Antibody Fv substitutions against a hemerythrin domain-containing protein

The target was a hemerythrin domain-containing protein from a Deltaproteobacteria bacterium.

Target sequence: MRPRLLPTPAAAPSPLQALLDCHERIRRFCGGMLLLCEQPDPDDPRVVNTAERVARYLRVGLALHAQDEDESVTPRLLALALPDELLAALATQQDEHVTIEALRCEVVLGLERVVSHHTALPVVSMGHLTPLLLSHIDAEERLIFPHIPRLPQDEQQAILRELLARRQSP

Starting Fv, numbered sequentially within each chain: VH: EVQLQQSGAELVKPGASVKLSCKASGYTFNKQIMYWVKQRPGQGPEWIGEIDAGTGETKFNEKFKSKATLTVDKSSSTAYIQLSSLTSEDSAVYYCSSQEGFLRVLGFKDYWGQGTTLTVSS VL: DVVMTQTPKFLLVSAGDRVTITCKASQSISDDVAWYQQKPGQSPKLLIYYAYLRATGVPDRFTGSGYGTDFTFTISAVQAEDLAVYFCQQDYSSPLTFGGGTKLEIK

Modelled complex:
């Protein structure tokens, strides 16, 4: 169970909560990749259906979330007076986003071939991507996301508006 | 492929009980969560409840908790809903549905039965 | 319970028209929304999940968007075969709840 910054039982979304919700979705699809690695039979219709849903999420959902962080969150955090630990965390995030993007593309192509041609599942690349994603989002929640509430309220609302705008025409 | 085959239409009198069935085929039944949905003409569907086919554990919409009983028979891969103390308000089409157990973490219903029409009439 | 308020209740359109259906949730539900199509006499068919992801075999003209409380389902160019009732459904909190439906007719 992931640590929560604030349980929010009601109503209006915040940019922090929206980003945490995205991370929960990443954890669910990492669970899907782990299941595929455990039962990698490309002739099983359940495997093919799972592969398609994971591929579509990685292609669309994960890419949108990376844009939320790279284009909306990080530039605003860099405008703050930064503790050394936050600056180091942002640098590590940037390096990991490069690696995650490469693995995402490789996994998506492999899963799409499973769907279209019933080829072998990309278990090696999924096996690299899954633990990297899980450790990556855990580090963001510990080291980066706690600084989001430090932003002025209008900057926080701008992050949320940009997040929503990206999802209206994906 | 997973298929959900539901029992035939039922015509029953008020005050009676009825048991409707939903037979699953095409994969391992004991890894499914089986859902039941009520749909009256011209209205949106209503979730009645669900049963874990492996454990027998149930969750209910509170509206239906005293109306419906959910069970499974693992040996025949069949889920059942029993509706008690029937009134005309219970007349509806009843659907079973499931999400693929392999994908239950992803949340949405992939498979639907064809529906069973229940008519409660005096 | 999360109330899903779906609008409009009814649409009469011409083939080729753009259709927009909305659902508003009574509390934030993240993007845990599905859209179903139910053709006359048939069971519901899943079209969209997680607000914007198309299910297997669903044509590109069907799209969804939204986050939080406001969700939109769009058919970019309606075809005669799209005559159906459309429902949103949330899976964020128990009990699972559905919108009231939108009946789409083609003239």
């Amino acid at each position: 169970m992931r640590p929560r910054l604030l349980p929010t039982p009601a109503a209006a979304p915040s940019p922090l909560q929206a980003l945490l919700d995205c991370h929960e979705r990443i954890r669910r699809f990492c669970g899907g990749m782990l299941l595929l690695c455990e039962q990698p039979d490309p002739d099983d219709p359940r495997v093919v259906n799972t592969a398609e849903r994971v591929a579509r999420y990685l292609r669309v959902g994960l890419a949108l979330h990376a844009q939320d962080e790279d284009e909306s969150v990080t530039p605003r955090l860099l405008a703050l007076a930064l503790p050394d630990e936050l600056l180091a965390a942002l640098a590590t995030q940037q390096d990991e986003h490069v690696t995650i993007e490469a693995l995402r593309c490789e996994v998506v192509l492999g899963l799409e071939r499973v769907v279209s041609h019933h080829t072998a599942l990309p278990v090696v690349s999924m096996g690299h991507l899954t633990p990297l994603l899980l450790s990556h989002i855990d580090a963001e929640e510990r080291l980066i996301f706690p600084h989001i509430p430090r932003l002025p309220q209008d900057e926080q609302q701008a992050i949320l508006r940009e997040l929503l705008a990206r999802r209206q025409s994906p | 492929e997973v298929q959900l085959q539901q029992s035939g239409a039922e015509l029953v009198k008020p005050g009676a009980s009825v048991k409707l069935s939903c037979k699953a085929s095409g994969y391992t039944f004991n890894k499914q969560i089986m859902y039941w949905v009520k749909q009256r003409p011209g209205q949106g569907p209503e979730w009645i409840g669900e049963i874990d086919a492996g454990t027998g554990e149930t969750k209910f919409n509170e509206k239906f908790k005293s109306k419906a009983t959910l069970t499974v028979d693992k040996s025949s891969s069949t889920a059942y809903i029993q509706l008690s103390s029937l009134t005309s308000e219970d007349s509806a089409v009843y659907y079973c549905s499931s999400q693929e157990g392999f994908l239950r973490v992803l949340g949405f219903k992939d498979y639907w039965g064809q529906g069973t029409t229940l008519t409660v009439s005096s | 319970d999360v109330v899903m308020t779906q609008t409009p209740k009814f649409l009469l359109v011409s083939a080729g028209d753009r259709v927009t259906i909305t659902c508003k949730a009574s509390q934030s539900i993240s993007d845990d929304v599905a859209w179903y199509q139910q053709k006359p006499g048939q069971s519901p068919k899943l079209l969209i999940y997680y607000a914007y992801l198309r299910a297997t075999g669903v044509p590109d003209r069907f799209t969804g968007s939204g986050y939080g409380t406001d969700f939109t389902f769009t058919i970019s160019a309606v075809q005669a075969e799209d005559l159906a009732v459309y429902f949103c459904q949330q899976d964020y909190s128990s009990p699972l709840t559905f919108g009231g439906g939108t009946k789409l007719e083609i003239k």

All structures and binding effects here were computed, and none was tested by experiment.

The first candidate carried VH Phe102Asp in CDR-H3, where the phenylalanine had packed against target Leu35, Leu36, Gln39 and Thr50. The predicted effect was strongly negative, and the starting design stayed as the current lead. No reliable bound arrangement emerged. Aspartate probably left this largely nonpolar patch uncovered while bringing in a charge that was costly to bury.

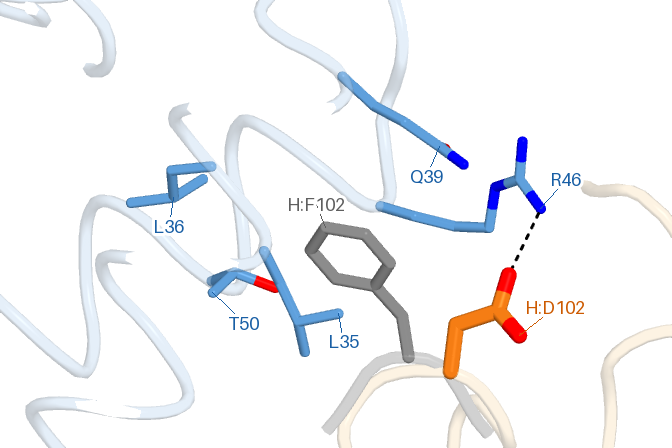
VH Phe102Asp beside target Leu35, Leu36, Gln39, Arg46 and Thr50, with the old side chain in gray, the new one in orange and target residues in blue. Throughout, dashed lines are the polar contacts of just the one model drawn; some don't hold up in repeat predictions, and the text doesn't count them.

VH Leu106Tyr, in the same loop, replaced a leucine that rested on target Phe29. It was predicted to weaken binding and was dropped. The tyrosine found no stable partner, the Fv shifted, and packing was lost elsewhere, including VH Glu100 on target Arg46 and VL Tyr49 on target Arg53. The larger ring may not have fitted the leucine's space.

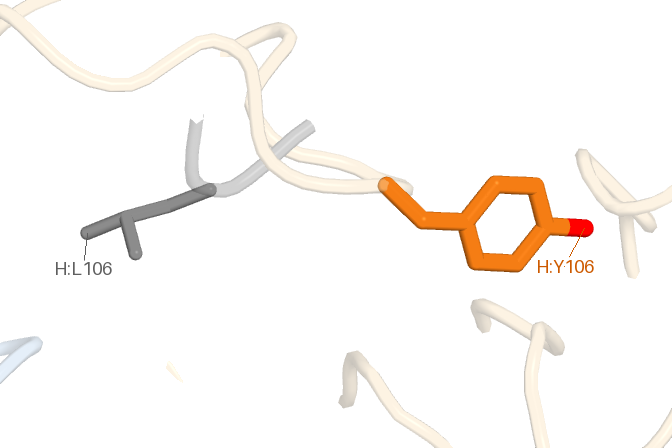
VH Leu106Tyr, with the earlier binder superimposed on the new model.

In CDR-L2, VL Arg54Leu changed a residue whose backbone hydrogen-bonded to target Arg56 while its positive charge sat near that same arginine. Predicted binding was essentially unchanged, so arginine stayed. Leucine removed the like-charge pairing and kept the hydrogen bond, suggesting that the backbone mattered more here than the side chain.

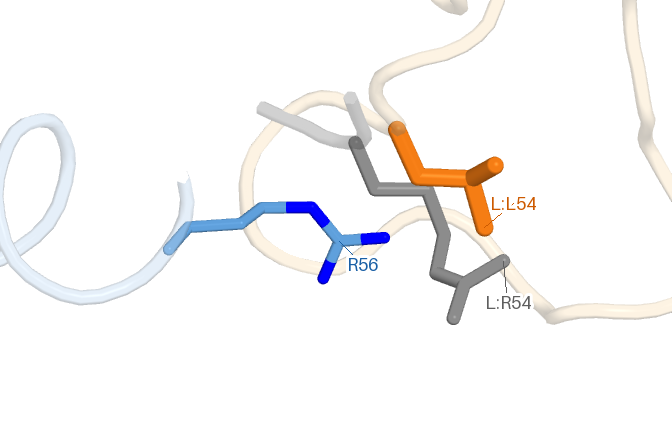
VL Arg54Leu next to target Arg56.

Its neighbor, VL Leu53, lay against target Arg56, Tyr57 and Val60, and the next candidate shortened it with Leu53Val. This Fv was much less likely to bind, by the model, and could not be placed with confidence. Valine is also hydrophobic, but it branches closer to the backbone and perhaps could not reach the same surface.

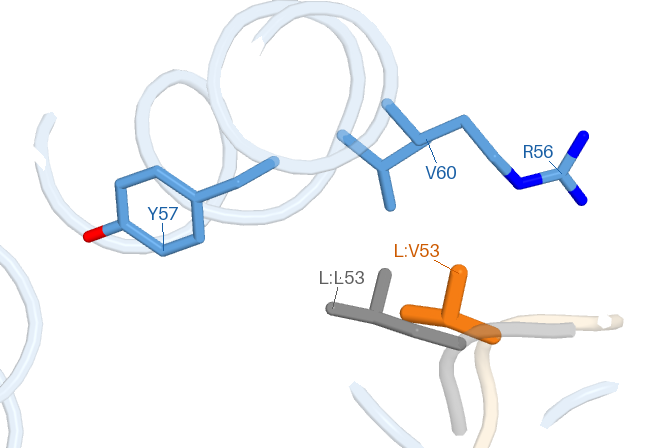
VL Leu53Val with target Arg56, Tyr57 and Val60.

VL Leu53Trp put a much larger side chain at that same contact with target Arg56, Tyr57 and Val60. The predicted effect was again strongly negative, and leucine was retained. With no dependable complex to inspect, crowding by the indole was only a plausible explanation, but the two substitutions together suggested a narrow size preference.

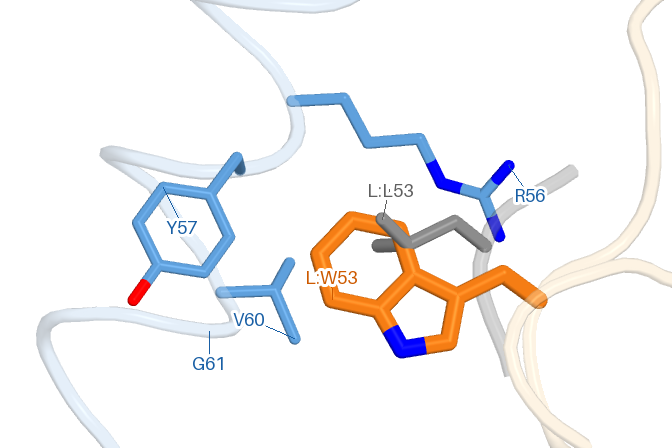
VL Leu53Trp among target Arg56, Tyr57, Val60 and Gly61.

Back in CDR-H3, VH Leu103Glu introduced a charge where leucine had packed on target Thr50. The model saw no real difference in binding, and the current lead stood. Glutamate only grazed target Asn49 and Arg53. Attraction to the arginine may have offset the lost packing, although no salt bridge appeared.

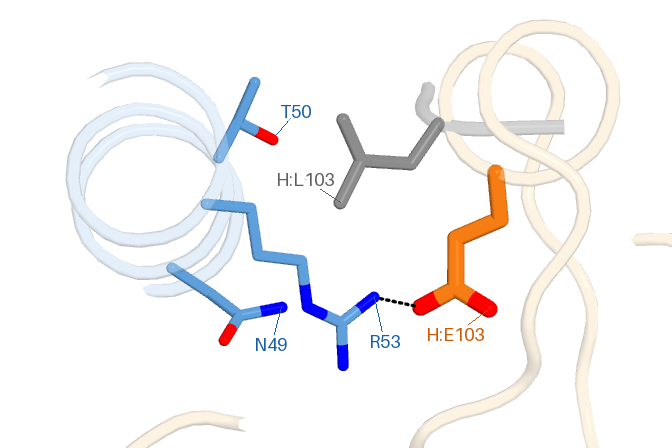
VH Leu103Glu near target Asn49, Thr50 and Arg53.

VH Leu106Glu tried the same exchange at the leucine that contacted target Phe29. Here the predicted effect was negative, and the candidate was set aside. Its placement on the target was uncertain. A carboxylate is a poor partner for a phenyl ring, and since tyrosine had also fared worse, this site seemed to prefer a medium-sized, nonpolar side chain.

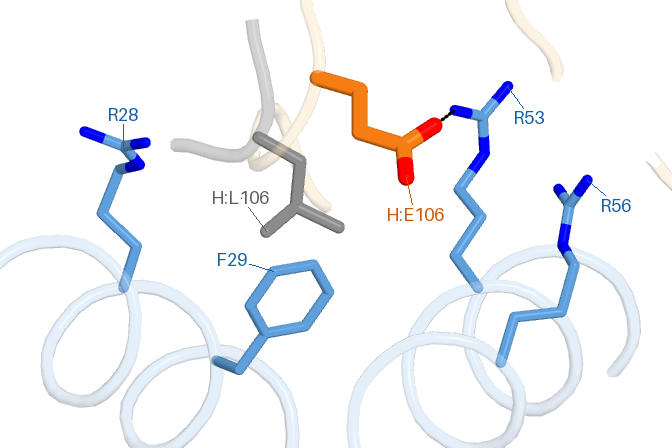
VH Leu106Glu with target Arg28, Phe29, Arg53 and Arg56.

With VL Leu53Phe, a single aromatic ring replaced the leucine lying on target Arg56, Tyr57 and Val60. The substitution was predicted to weaken binding, though less than valine or tryptophan, and was not kept. Phenylalanine preserved those contacts, but the adjacent VL Tyr52 lost its packing on target Gly61. The ring apparently fitted at some cost to its neighbor.

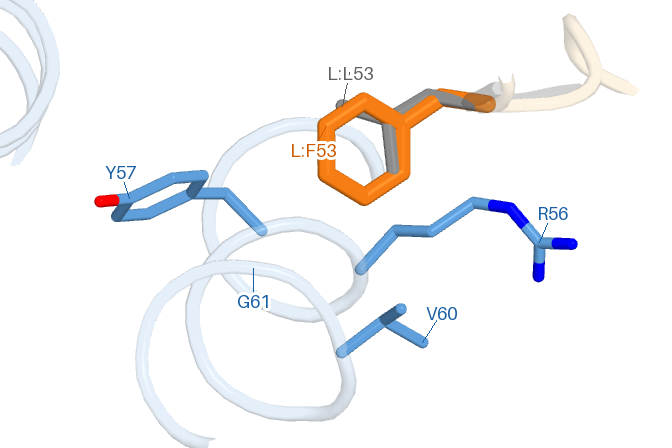
VL Leu53Phe against target Arg56, Tyr57, Val60 and Gly61.

In CDR-L1, VL Ser30Arg replaced a serine that touched and hydrogen-bonded to target Asp21. The predicted effect was positive, and this candidate became the current lead. Arginine formed a salt bridge with Asp21, and VL Tyr67 gained packing on that aspartate too. These gains presumably outweighed the arginine's proximity to the positive target Arg28 and some lost packing at VL Tyr49, Tyr52 and Leu53.

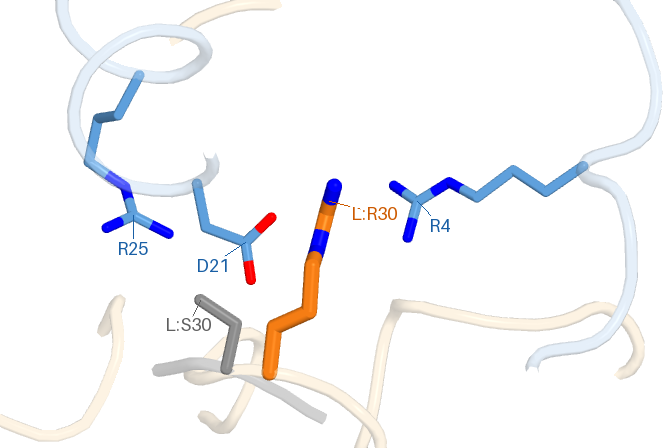
VL Ser30Arg with target Arg4, Asp21 and Arg25.

On that background, VH Arg104Trp altered a CDR-H3 residue with no consistent target contact. The candidate was far less likely to bind, by the model, and was discarded. It gave no trustworthy binding geometry, and the contacts did not explain why. Tryptophan may have disturbed the loop that positions VH Phe102 and Leu103.

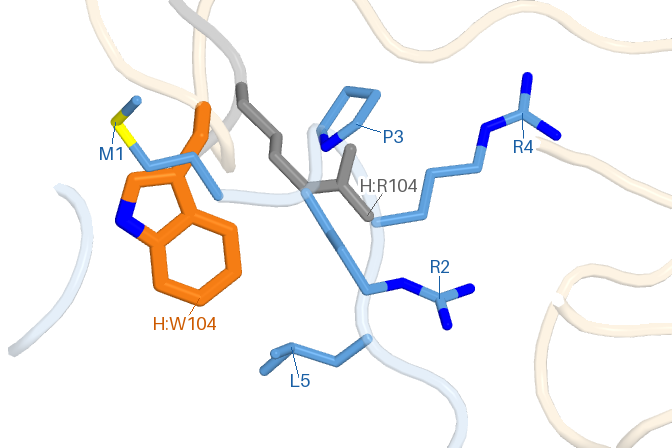
VH Arg104Trp and the target's N-terminal residues, Met1 to Leu5.

VL Asp31Ser removed the carboxylate from a CDR-L1 residue that formed a salt bridge with target Arg25. Binding was predicted to weaken sharply, so aspartate stayed. The model could not settle on a complex. Serine can hydrogen-bond but has no charge, and the neighboring VL Asp32, also paired with Arg25, apparently could not compensate.

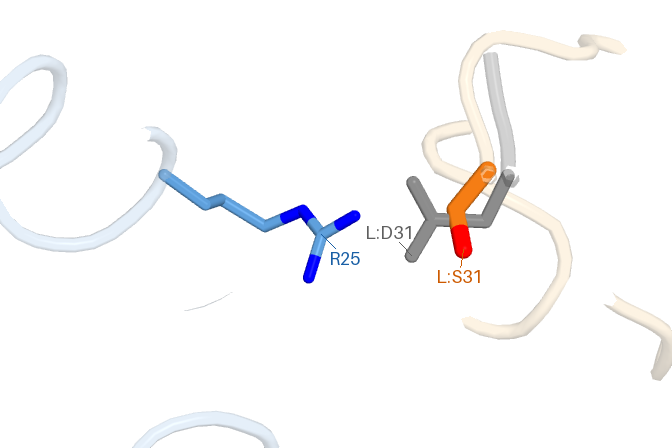
VL Asp31Ser beside target Arg25.

In CDR-H1, VH Lys31His changed a lysine whose positive charge sat close to target Arg46. This was predicted to strengthen binding, and it joined VL Arg30 in the current lead. Histidine packed on Arg46 and hydrogen-bonded to it, while VL Leu53 gained packing on target Arg56. A mostly neutral ring likely relieved the repulsion and gave the arginine a surface to lie against.

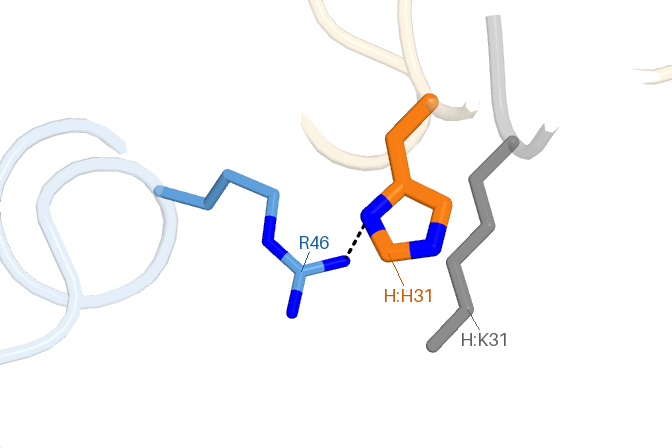
VH Lys31His beside target Arg46.

VH Leu103Ser shortened a leucine that, in the current lead, packed on target Asn49, Thr50 and Arg53. The predicted effect was strongly negative, and leucine was kept. Serine hydrogen-bonded to Arg53, but the packing disappeared, as did a backbone hydrogen bond from VH Phe108 to Arg53 and the contacts of VL Leu53 with target Arg56 and VL Thr72 with target Gln168. Glutamate had been tolerated on the earlier background, so serine may have lacked the length, or the compensating charge, to stand in for leucine.

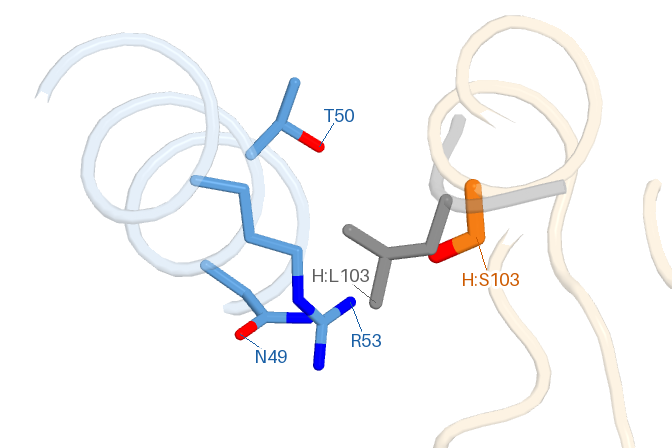
VH Leu103Ser with target Asn49, Thr50 and Arg53.

VH Val105Asp placed an acid at a CDR-H3 position where valine only brushed target Arg28. The resulting Fv was more likely to bind, by the model, and took over as the current lead. Aspartate made equally marginal contact, so no new bond accounted for the gain. Longer-range attraction to this arginine-rich face was one possible cause.

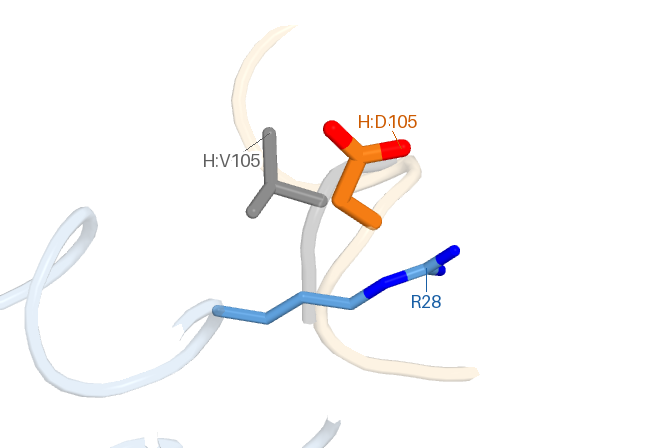
VH Val105Asp near target Arg28.

VL Asp31Val put a hydrophobic side chain in place of the aspartate paired with target Arg25. It was predicted to weaken binding greatly and was not carried forward. As with serine, no convincing complex formed. Since both a polar and a nonpolar replacement fared badly, the missing negative charge was the likeliest cause.

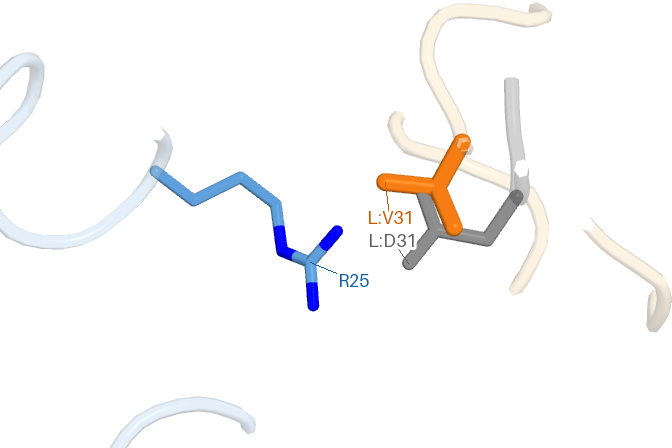
VL Asp31Val beside target Arg25.

VL Arg30Ser restored the original serine. By then the arginine packed on target Asp21 and remained near target Arg28, but no longer showed its salt bridge. The predicted effect was about neutral, and the current lead kept arginine. Serine recovered its hydrogen bond to Asp21, while VL Thr63 lost contact with target Gln168. Arginine's earlier advantage therefore seemed to depend on the surrounding design.

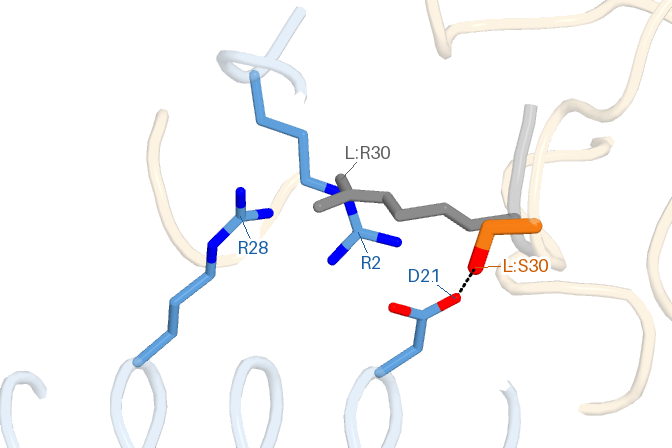
VL Arg30Ser with target Arg2, Asp21 and Arg28.

In CDR-L2, VL Tyr50His replaced a tyrosine that packed on target Arg25 and Phe29. This candidate was much less likely to bind, by the model, and was rejected. Histidine kept both contacts and added a hydrogen bond to Arg25, yet framework residues VL Thr63, Ser65 and Thr72 lost contacts with target Arg167 or Gln168. The smaller, more polar ring may have seated the VL domain differently, with the cost appearing farther away.

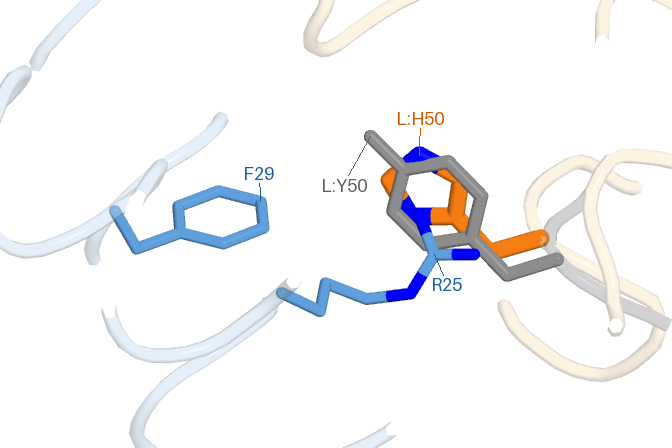
VL Tyr50His against target Arg25 and Phe29.

The best design overall carried VH Lys31His, VH Val105Asp and VL Ser30Arg. It had a confidently modeled interface and was predicted to bind far better than the starting Fv.

Final sequence: VH: EVQLQQSGAELVKPGASVKLSCKASGYTFNHQIMYWVKQRPGQGPEWIGEIDAGTGETKFNEKFKSKATLTVDKSSSTAYIQLSSLTSEDSAVYYCSSQEGFLRDLGFKDYWGQGTTLTVSS VL: DVVMTQTPKFLLVSAGDRVTITCKASQSIRDDVAWYQQKPGQSPKLLIYYAYLRATGVPDRFTGSGYGTDFTFTISAVQAEDLAVYFCQQDYSSPLTFGGGTKLEIK

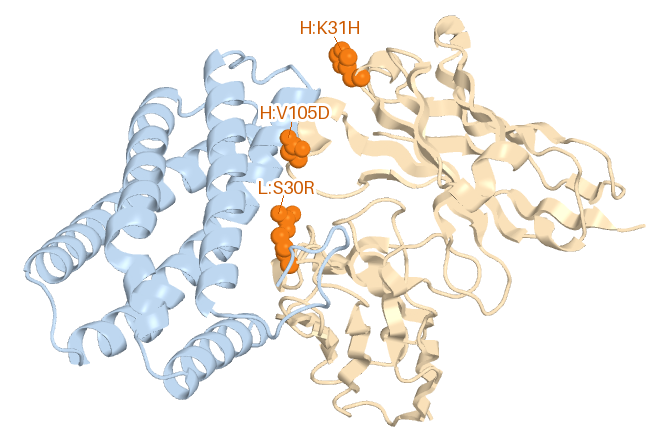
The whole final complex, with the target in pale blue, the binder in pale orange and side chains that differ from the start as orange spheres.

The predictions favored a binder that combined snug hydrophobic packing with acidic or neutral partners for the arginines on the target's helices. The packing came from aromatic VH Phe102 on target Leu35 and Thr50, VH Leu106 on target Phe29, VL Tyr50 on target Arg25 and Phe29, and VL Leu53 on target Arg56 and Val60, where neither smaller nor larger hydrophobic residues matched leucine. VH position 103 took leucine or glutamate, but serine was strongly disfavored.

Among the charges, VL Asp31 opposite target Arg25 had the clearest support. The model also preferred histidine to lysine at VH 31, beside target Arg46, and aspartate to valine at VH 105, near target Arg28. VL 30 ultimately accepted arginine or serine against target Asp21, and VL 54 appeared to contribute through its backbone. The salt bridges from VL Asp32 to target Arg25 and VH Asp110 to target Arg53 persisted but were never probed directly, nor were VL Tyr52, VL Tyr67 or the VL framework residues along the target's C-terminal end.

By these predictions, the things to avoid were acids at VH 102 and 106, extra bulk at VH 106 and VL 53, tryptophan at VH 104, loss of the charge at VL 31, and trading a well-packed side chain for a smaller one that offered a hydrogen bond.